Side-chain swaps in an antibody Fv against a Lentisphaera MoaD/ThiS family protein

The target, a MoaD/ThiS family protein from Lentisphaera: MNCYHLQYFSLLGDFTKKSSEALNSEAQSPEELYAEIEQIYSFSYDKDKFRVAINDEFSDWNTALNDGDRIVFIPPVAGG

The starting Fv, numbered sequentially along its heavy (H:) and light (L:) chains: VH: EVQLQQSGPELVQPGASVKISCKTSGYTFTRYFMHWVKQSHGKSLEWIGGIIPEFGIPSYKQSFKDKATLTVDKSSSTAYMELNSLTSEDSAVYYCATKNDKYWGQGTLVTVSA VL: DILLTQSPAILSVSPGERVSFSCRASQSVYTALHWFQQRINGSPRLLIEYASKLASGIPSRFSGSGSGTDFTLTINSVESEDIADYYCQQRVQEPITFGSGTKLEIK

The predicted pose of the binder on its target:
Amino acid sequence: MNCYHLQYFSLLGDFTKKSSEALNSEAQSPEELYAEIEQIYSFSYDKDKFRVAINDEFSDWNTALNDGDRIVFIPPVAGG
Amino acid sequence: EVQLQQSGPELVQPGASVKISCKTSGYTFTRYFMHWVKQSHGKSLEWIGGIIPEFGIPSYKQSFKDKATLTVDKSSSTAYMELNSLTSEDSAVYYCATKNDKYWGQGTLVTVSA
Amino acid sequence: DILLTQSPAILSVSPGERVSFSCRASQSVYTALHWFQQRINGSPRLLIEYASKLASGIPSRFSGSGSGTDFTLTINSVESEDIADYYCQQRVQEPITFGSGTKLEIK
Repeated sequence: MNCYHLQYFSLLGDFTKKSSEALNSEAQSPEELYAEIEQIYSFSYDKDKFRVAINDEFSDWNTALNDGDRIVFIPPVAGG
Repeated sequence: EVQLQQSGPELVQPGASVKISCKTSGYTFTRYFMHWVKQSHGKSLEWIGGIIPEFGIPSYKQSFKDKATLTVDKSSSTAYMELNSLTSEDSAVYYCATKNDKYWGQGTLVTVSA
Repeated sequence: DILLTQSPAILSVSPGERVSFSCRASQSVYTALHWFQQRINGSPRLLIEYASKLASGIPSRFSGSGSGTDFTLTINSVESEDIADYYCQQRVQEPITFGSGTKLEIK
């Protein structure tokens, strides 16, 4: 069980009704974490439309997460 | 080698604006977020905000939301910070930093004259 | 906001002494606490990241420890080049915050 700090932009802000949150989770990767928030907030949206950043660095969807990590899912607004 | 080269010192009058540049080299500009930090003389470091260079998406500390504007030019790997409506409280050294604040610019001194 | 409280404000030691710097966070930052050195007229220099990981090019006399809210930076044997201000930083959540700093003086 880790605690992650999520920041939501644009579309995810709309789905979650939040700008940020601390989430306790057993997810070990951004891919698993994204699936978890889809379940929590009852939405479905293709994760491959986003870029993921862990602690201010763009990362792969299967990168290992650590306790306290800050995760951001960034949609390419206006095509990036 | 990674370098962040900031524009030179600014001496300006109250009410003016300045735009500080931070030209980067030696790393992939769009892979990492960039931060801007203020340091008033003899005081601690204060985060102004950051920017996601890939998409030009800024975030700001609330107290700087109406003071600072962060932008990037991806084609030149350069970040910019514009400070508006300058007052004596804005006199400080301003830094850019990247790669999880491992690399810092040399600082840009802004002096707002009376 | 996560407040970082550094103590003491000034440390005054003799060359070769062991010195420790304290940083306390107002809420848990896990191990994500970073330390910087700033010499007079210099830019901040990363010393320690993630509480205990020595940054590249930093002498081994520097070390860090702690987790949660309570963190320590240690210089095993102080050298004259270590005269500087030292800051802790968290990047767990925005706004990113720094401690108020501890000034190291050499007697």

All structures here are models, and every statement about binding is a prediction drawn from them, not a measurement.

1. The first variant carries L:Val92Gln in CDR-L3, where valine packs against His5 on a target strand (target residues take no prefix). Computed binding goes down, so the starting Fv remains the template for further swaps. Glutamine only grazes His5, Gly68 and Arg70, and although L:Gln93 now reaches His5, L:Tyr30 loses its hold on that residue. A long polar side chain probably fits here less snugly than a compact hydrophobic one.

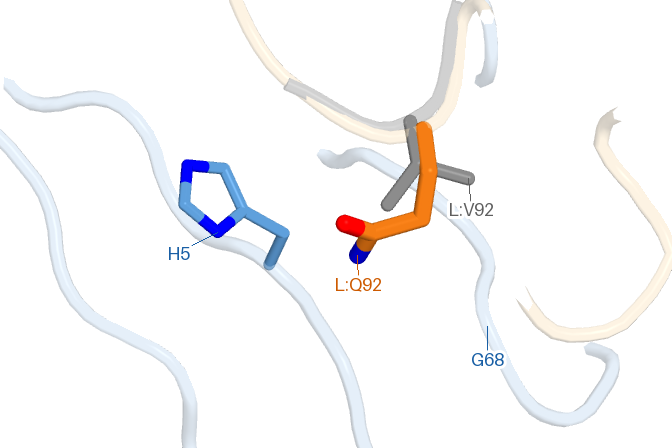
L:Val92Gln near target His5 and Gly68, with the old side chain in gray, the new one in orange and target residues in blue. These views use one predicted model apiece and draw its polar contacts as dashes; some don't hold up in repeat predictions, and the text doesn't count them.

2. L:Arg91His replaces a CDR-L3 arginine that hardly touches target Arg70. The variant ranks higher and becomes the template. Histidine packs against Arg70 and hydrogen-bonds to it, including through the backbone, while L:Tyr30 and L:Glu94 give up some contacts. The likely benefit is that a largely neutral ring can settle against Arg70, whereas another positive charge is repelled.

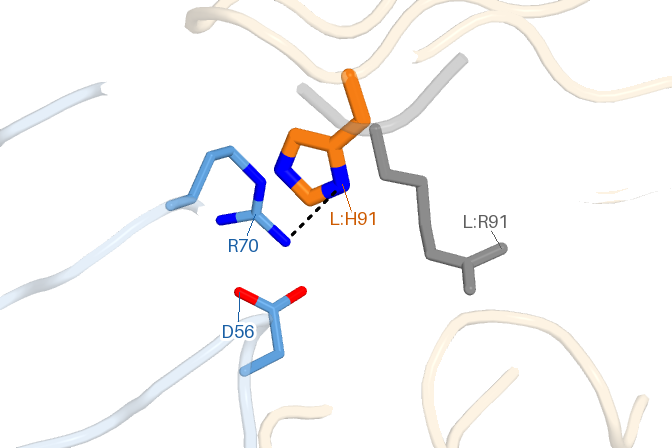
L:Arg91His beside target Asp56 and Arg70.

3. H:His35Tyr + H:Glu54Asp + H:Ile57Leu spans CDR-H1 and CDR-H2. H:His35 hydrogen-bonds to Asp56, H:Glu54 forms a salt bridge with Arg51 and packs on Phe58, and H:Ile57 brushes Ile74 and Val77. The combination is expected to reduce affinity and is dropped. Tyrosine keeps the bond to Asp56 and leucine reaches Phe9, but the shorter aspartate, though still paired with Arg51, leaves Phe58. H:Phe55 also loses Pro76. This thinner packing may outweigh the gains, though no single swap can be blamed.

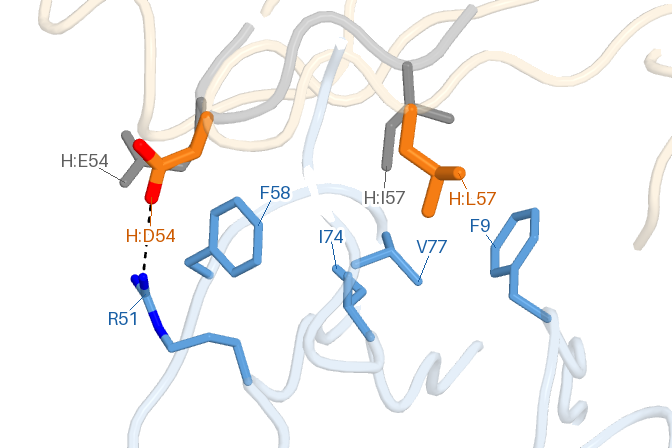
H:Glu54Asp and H:Ile57Leu with target Phe9, Arg51, Phe58, Ile74 and Val77.

4. Next comes H:Tyr32His + H:Asp101Phe + L:Thr31Lys. In CDR-H1, H:Tyr32 packs against Glu57 and hydrogen-bonds to it; H:Asp101 in CDR-H3 has no steady contact, and L:Thr31 in CDR-L1 skims Asp67. Computed binding goes up, and all three swaps enter the template. Histidine retains only the packing on Glu57, and neither of the other new residues steadily touches the target in this model. Elsewhere, H:Asn100 gains a hydrogen bond to Arg70 and L:Tyr30 packs on Ala22. The benefit may be indirect, and it cannot be assigned to one swap.

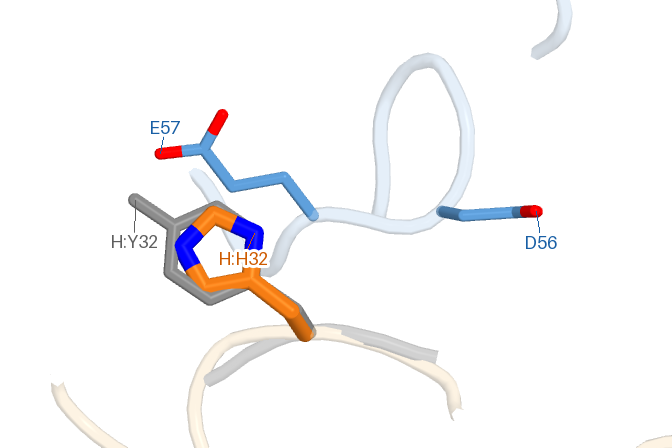
H:Tyr32His next to target Asp56 and Glu57.

5. In H:Arg31Lys + H:His35Asn + H:Pro58Asn, two of the replaced residues contact the target's Asp56–Phe58 loop. H:Arg31 packs on Glu57, forms a salt bridge with it and makes a backbone hydrogen bond to Phe58, while H:His35 bonds to Asp56. H:Pro58 in CDR-H2 has no stable contact. The variant ranks far lower and is discarded. It has no reliable modeled pose, so its contacts cannot be read. Shorter side chains may fail to reach the acidic loop, or removing proline may loosen CDR-H2.

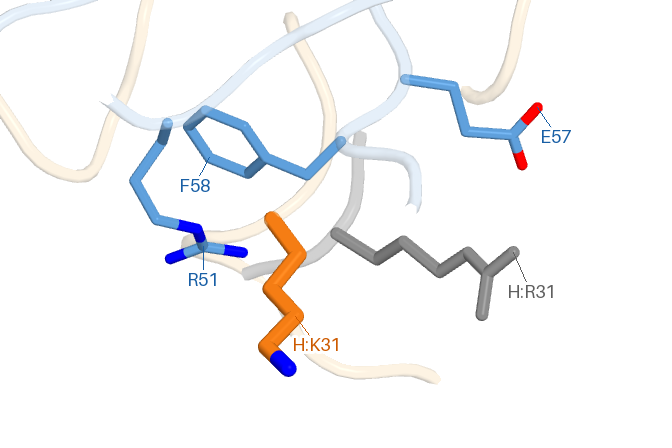
H:Arg31Lys with target Arg51, Glu57 and Phe58.

6. H:Phe33Leu + H:Phe55Leu + L:Val92Ala shrinks three hydrophobic side chains. H:Phe33 in CDR-H1 lies against Ala53, Asp56, Phe58 and Ile74 and bonds backbone to backbone with Asp56. H:Phe55 in CDR-H2 covers Arg51, Phe58, Ile74 and Pro76, and L:Val92 touches His5. This is expected to be a much weaker binder, and the template stands. No trustworthy placement emerges. Losing both rings plausibly leaves the patch around Phe58 and Ile74 underfilled, although the alanine may contribute too.

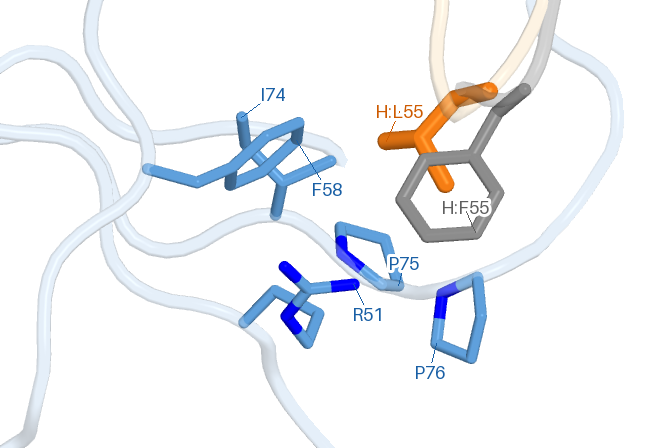
H:Phe55Leu, with the variant laid onto the earlier design's pose, among target Arg51, Phe58, Ile74, Pro75 and Pro76.

7. L:His91Arg restores the original residue where histidine packs on and hydrogen-bonds to Arg70. The reversal is computed to be unfavorable, so histidine stays. Arginine keeps only the backbone hydrogen bond, and H:Asn100 shifts from Arg70 to Asn55. As in variant 2, a positive charge appears to be a poor neighbor for Arg70.

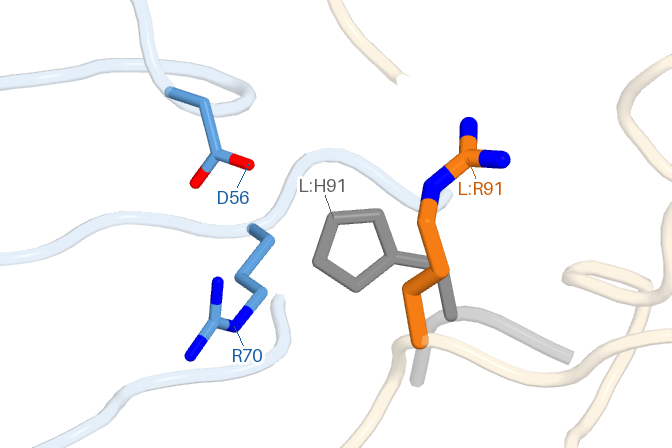
L:His91Arg near target Asp56 and Arg70.

8. H:Phe33Ile alters only the ring that sits among Ala53, Asp56, Phe58 and Ile74. Computed binding goes down sharply, and the swap is rejected. The complex can no longer be modeled with confidence. Because this swap stands alone, it shows that hydrophobicity is not enough here: a branched aliphatic side chain probably cannot fill the space as the flat phenyl ring does.

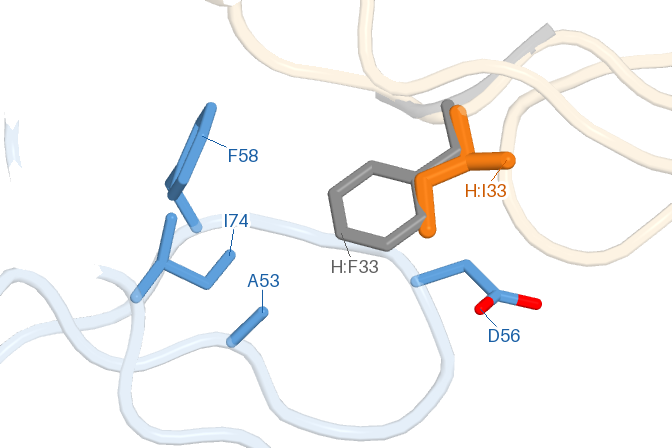
H:Phe33Ile amid target Ala53, Asp56, Phe58 and Ile74.

9. H:Phe33Trp + H:Asn100Thr + L:His91Phe enlarges that same ring and replaces two residues that hydrogen-bond to Arg70. The variant ranks far below the template and is set aside. Again the pose is too uncertain to interpret. Tryptophan may be too bulky for its site, and phenylalanine cannot make histidine's side-chain hydrogen bond, but these effects cannot be separated.

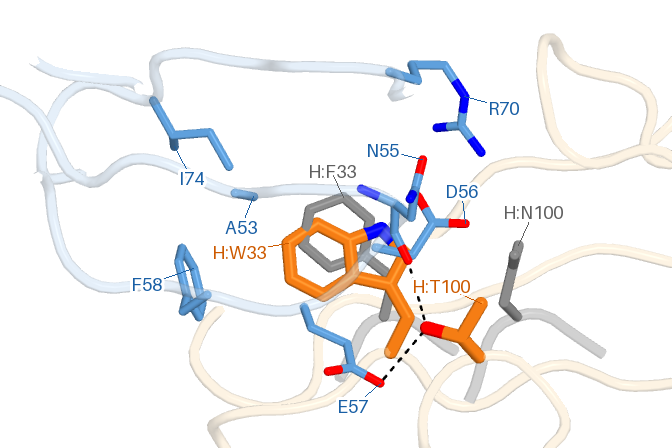
H:Phe33Trp and H:Asn100Thr with target Ala53, Asn55, Asp56, Glu57, Phe58, Arg70 and Ile74.

10. L:Val92Asn puts a short amide in place of the valine resting on His5. The swap is expected to reduce affinity greatly, and valine is kept. Asparagine still packs on His5 and even adds a hydrogen bond, while L:Tyr30 loses Ala22. These contacts hardly explain so large a drop. Taken with the glutamine result, it suggests that burying an amide here costs more than a hydrogen bond repays.

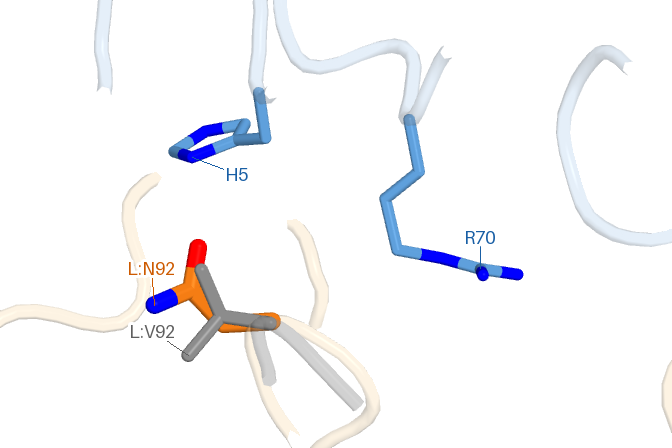
L:Val92Asn beside target His5 and Arg70.

11. L:Ala32Asn changes a CDR-L1 alanine that makes no steady contact with the target. The variant is expected to be a stronger binder and takes over as the template. Asparagine hydrogen-bonds to the backbone of Gly68, in a target loop, and no other contact is lost. Glycine leaves its backbone accessible, and the amide seems just long enough to reach it.

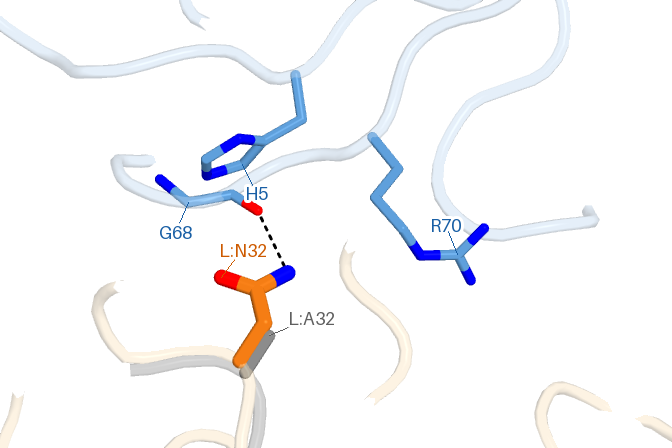
L:Ala32Asn near target His5, Gly68 and Arg70.

12. L:Ser52Thr adds a methyl group to a CDR-L2 residue that lies clear of the target. Computed binding is essentially unchanged, and the template keeps serine. Threonine makes no steady contact either, so this conservative swap probably has nothing to act on.

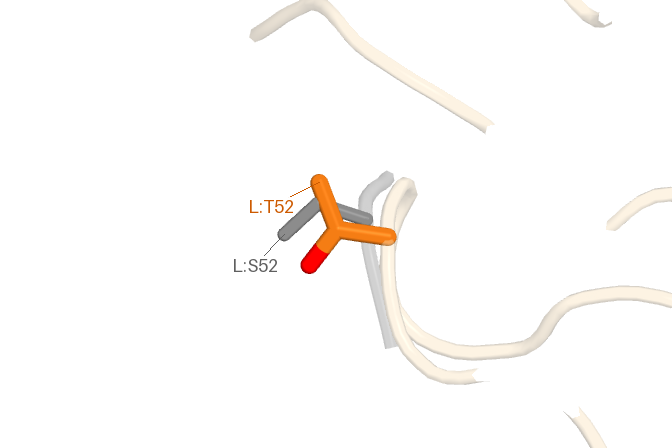
L:Ser52Thr, with no target residue close enough to be drawn.

13. H:His32Tyr returns tyrosine to the position where histidine packs on Glu57. The variant ranks about level with the template, which retains histidine. Tyrosine recovers its hydrogen bond to Glu57, while H:Phe55 loses Pro76. Either ring seems adequate, which hints that the gain in variant 4 owed more to the other swaps.

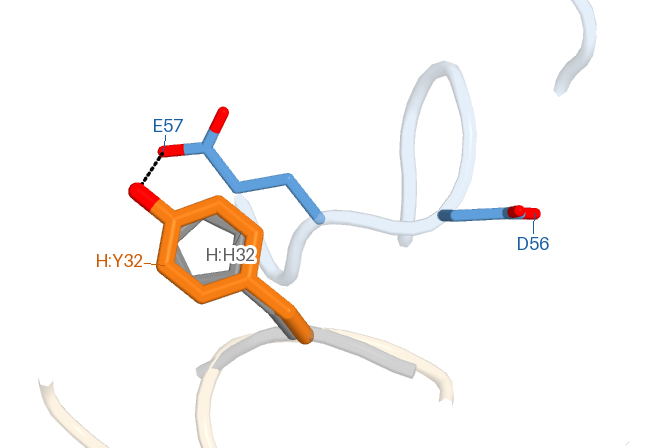
H:His32Tyr next to target Asp56 and Glu57.

14. L:His91Tyr offers a larger ring in place of the histidine that packs and bonds against Arg70. The swap is computed to be neutral and is not adopted. Tyrosine preserves those interactions and also packs on and hydrogen-bonds to Asp56, while H:Ile52 gains contact with Phe9. The added contacts bring no predicted benefit, perhaps because taking Asp56 away from water has its own cost.

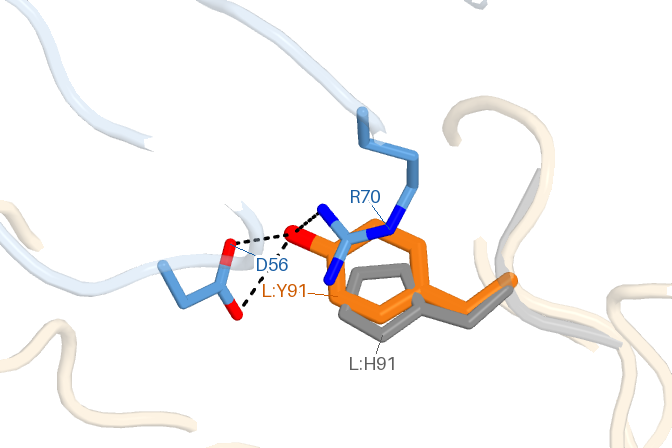
L:His91Tyr with target Asp56 and Arg70.

15. L:Val92Ile slightly extends the side chain lying against His5. Expected affinity stays about the same, so valine remains. Isoleucine also packs on His5; L:Tyr30 trades Ala22 for Asp67 and Gly68, and H:Phe55 loses Pro76. Unlike the two amides, isoleucine shares valine's branched, nonpolar character, which is probably what this spot needs.

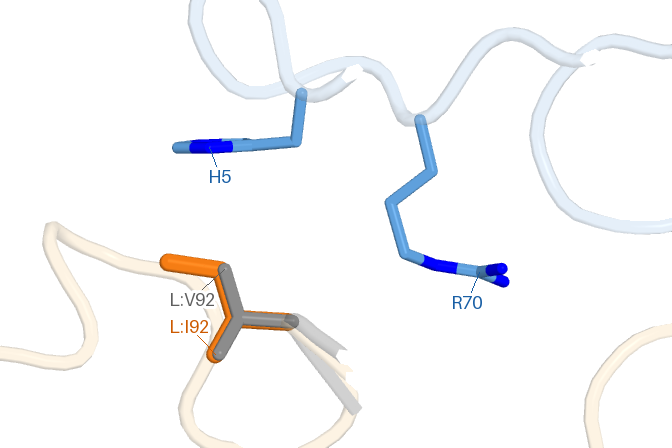
L:Val92Ile near target His5 and Arg70.

16. L:His91Asp places a negative charge where histidine meets Arg70. Computed binding holds roughly steady, and the template is unchanged. Aspartate packs on Arg70 and forms a salt bridge in place of histidine's hydrogen bonds, and L:Tyr50 picks up Gly68. Rather different side chains thus seem to serve here, provided they can pair with Arg70 and do not repel it.

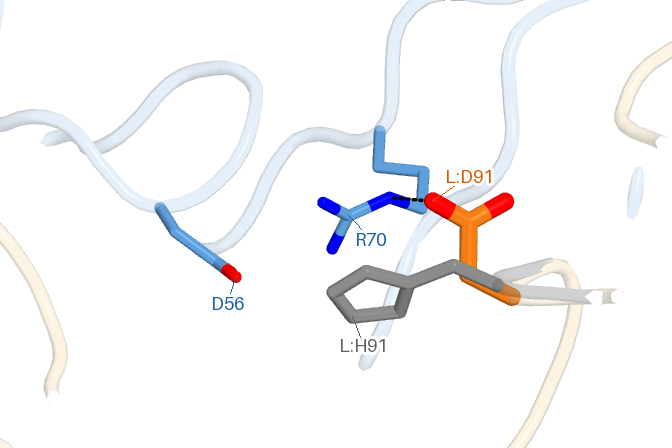
L:His91Asp beside target Asp56 and Arg70.

17. H:Arg31Gly + L:Tyr50Asn + L:Glu94Val touches three loops. H:Arg31 packs on Glu57 and bonds to the Phe58 backbone, L:Tyr50 in CDR-L2 hydrogen-bonds to Asn55, and L:Glu94 in CDR-L3 only grazes Gln7. The variant ranks lower and is not carried forward. Glycine scarcely reaches Phe58, asparagine loses Asn55, and nearby H:His32 and H:Phe33 lose their contact with Glu57 and backbone bond to Asp56, respectively. Valine packs on Gln7 and CDR-H2 gains Phe9 and Val77, but these apparently fail to offset the looser grip on the Asn55–Phe58 loop. Each swap's share is unresolved.

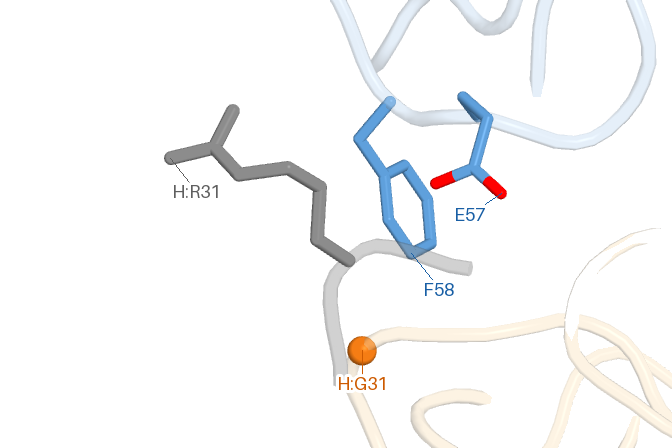
H:Arg31Gly near target Glu57 and Phe58.

The best design overall is variant 11, which carries H:Tyr32His + H:Asp101Phe + L:Thr31Lys + L:Ala32Asn + L:Arg91His. It ranks far higher than the starting Fv, and its interface is modeled with confidence. In this model, L:Lys31 also forms a salt bridge with Asp67.

Its sequence: VH: EVQLQQSGPELVQPGASVKISCKTSGYTFTRHFMHWVKQSHGKSLEWIGGIIPEFGIPSYKQSFKDKATLTVDKSSSTAYMELNSLTSEDSAVYYCATKNFKYWGQGTLVTVSA VL: DILLTQSPAILSVSPGERVSFSCRASQSVYKNLHWFQQRINGSPRLLIEYASKLASGIPSRFSGSGSGTDFTLTINSVESEDIADYYCQQHVQEPITFGSGTKLEIK

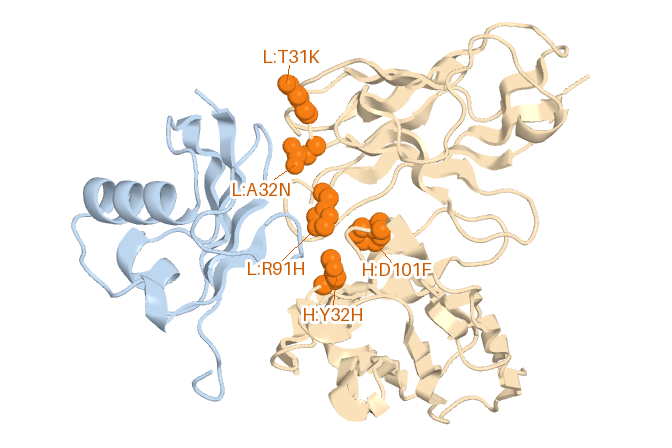
The whole final complex, with the target in pale blue, the binder in pale orange and side chains that differ from the start as orange spheres.

For this target, the predictions favor aromatic cover over the patch formed by Ala53, Phe58 and Ile74. Phenylalanine at H:33 has the clearest support, with H:Ile52 and H:Phe55 packing alongside and H:Glu54 pairing with Arg51. The Asn55–Phe58 loop is held by H:Arg31, H:His35, L:Tyr50 and a ring at H:32, either histidine or tyrosine. The first three were changed only in combinations, so their individual importance is uncertain.

On the other side of the interface, the models favor a hydrogen-bonding or acidic partner for Arg70 at L:91 (histidine, tyrosine or aspartate), with H:Asn100 assisting. They also favor asparagine at L:32 to reach the Gly68 backbone, and valine or isoleucine at L:92 against His5, which L:Tyr30 also covers. They argue against arginine at L:91, amides at L:92, replacing the H:Phe33 ring, and combinations that loosen the hold on the acidic loop. An added hydrogen bond does not by itself predict tighter binding; the side chain also has to suit its surroundings.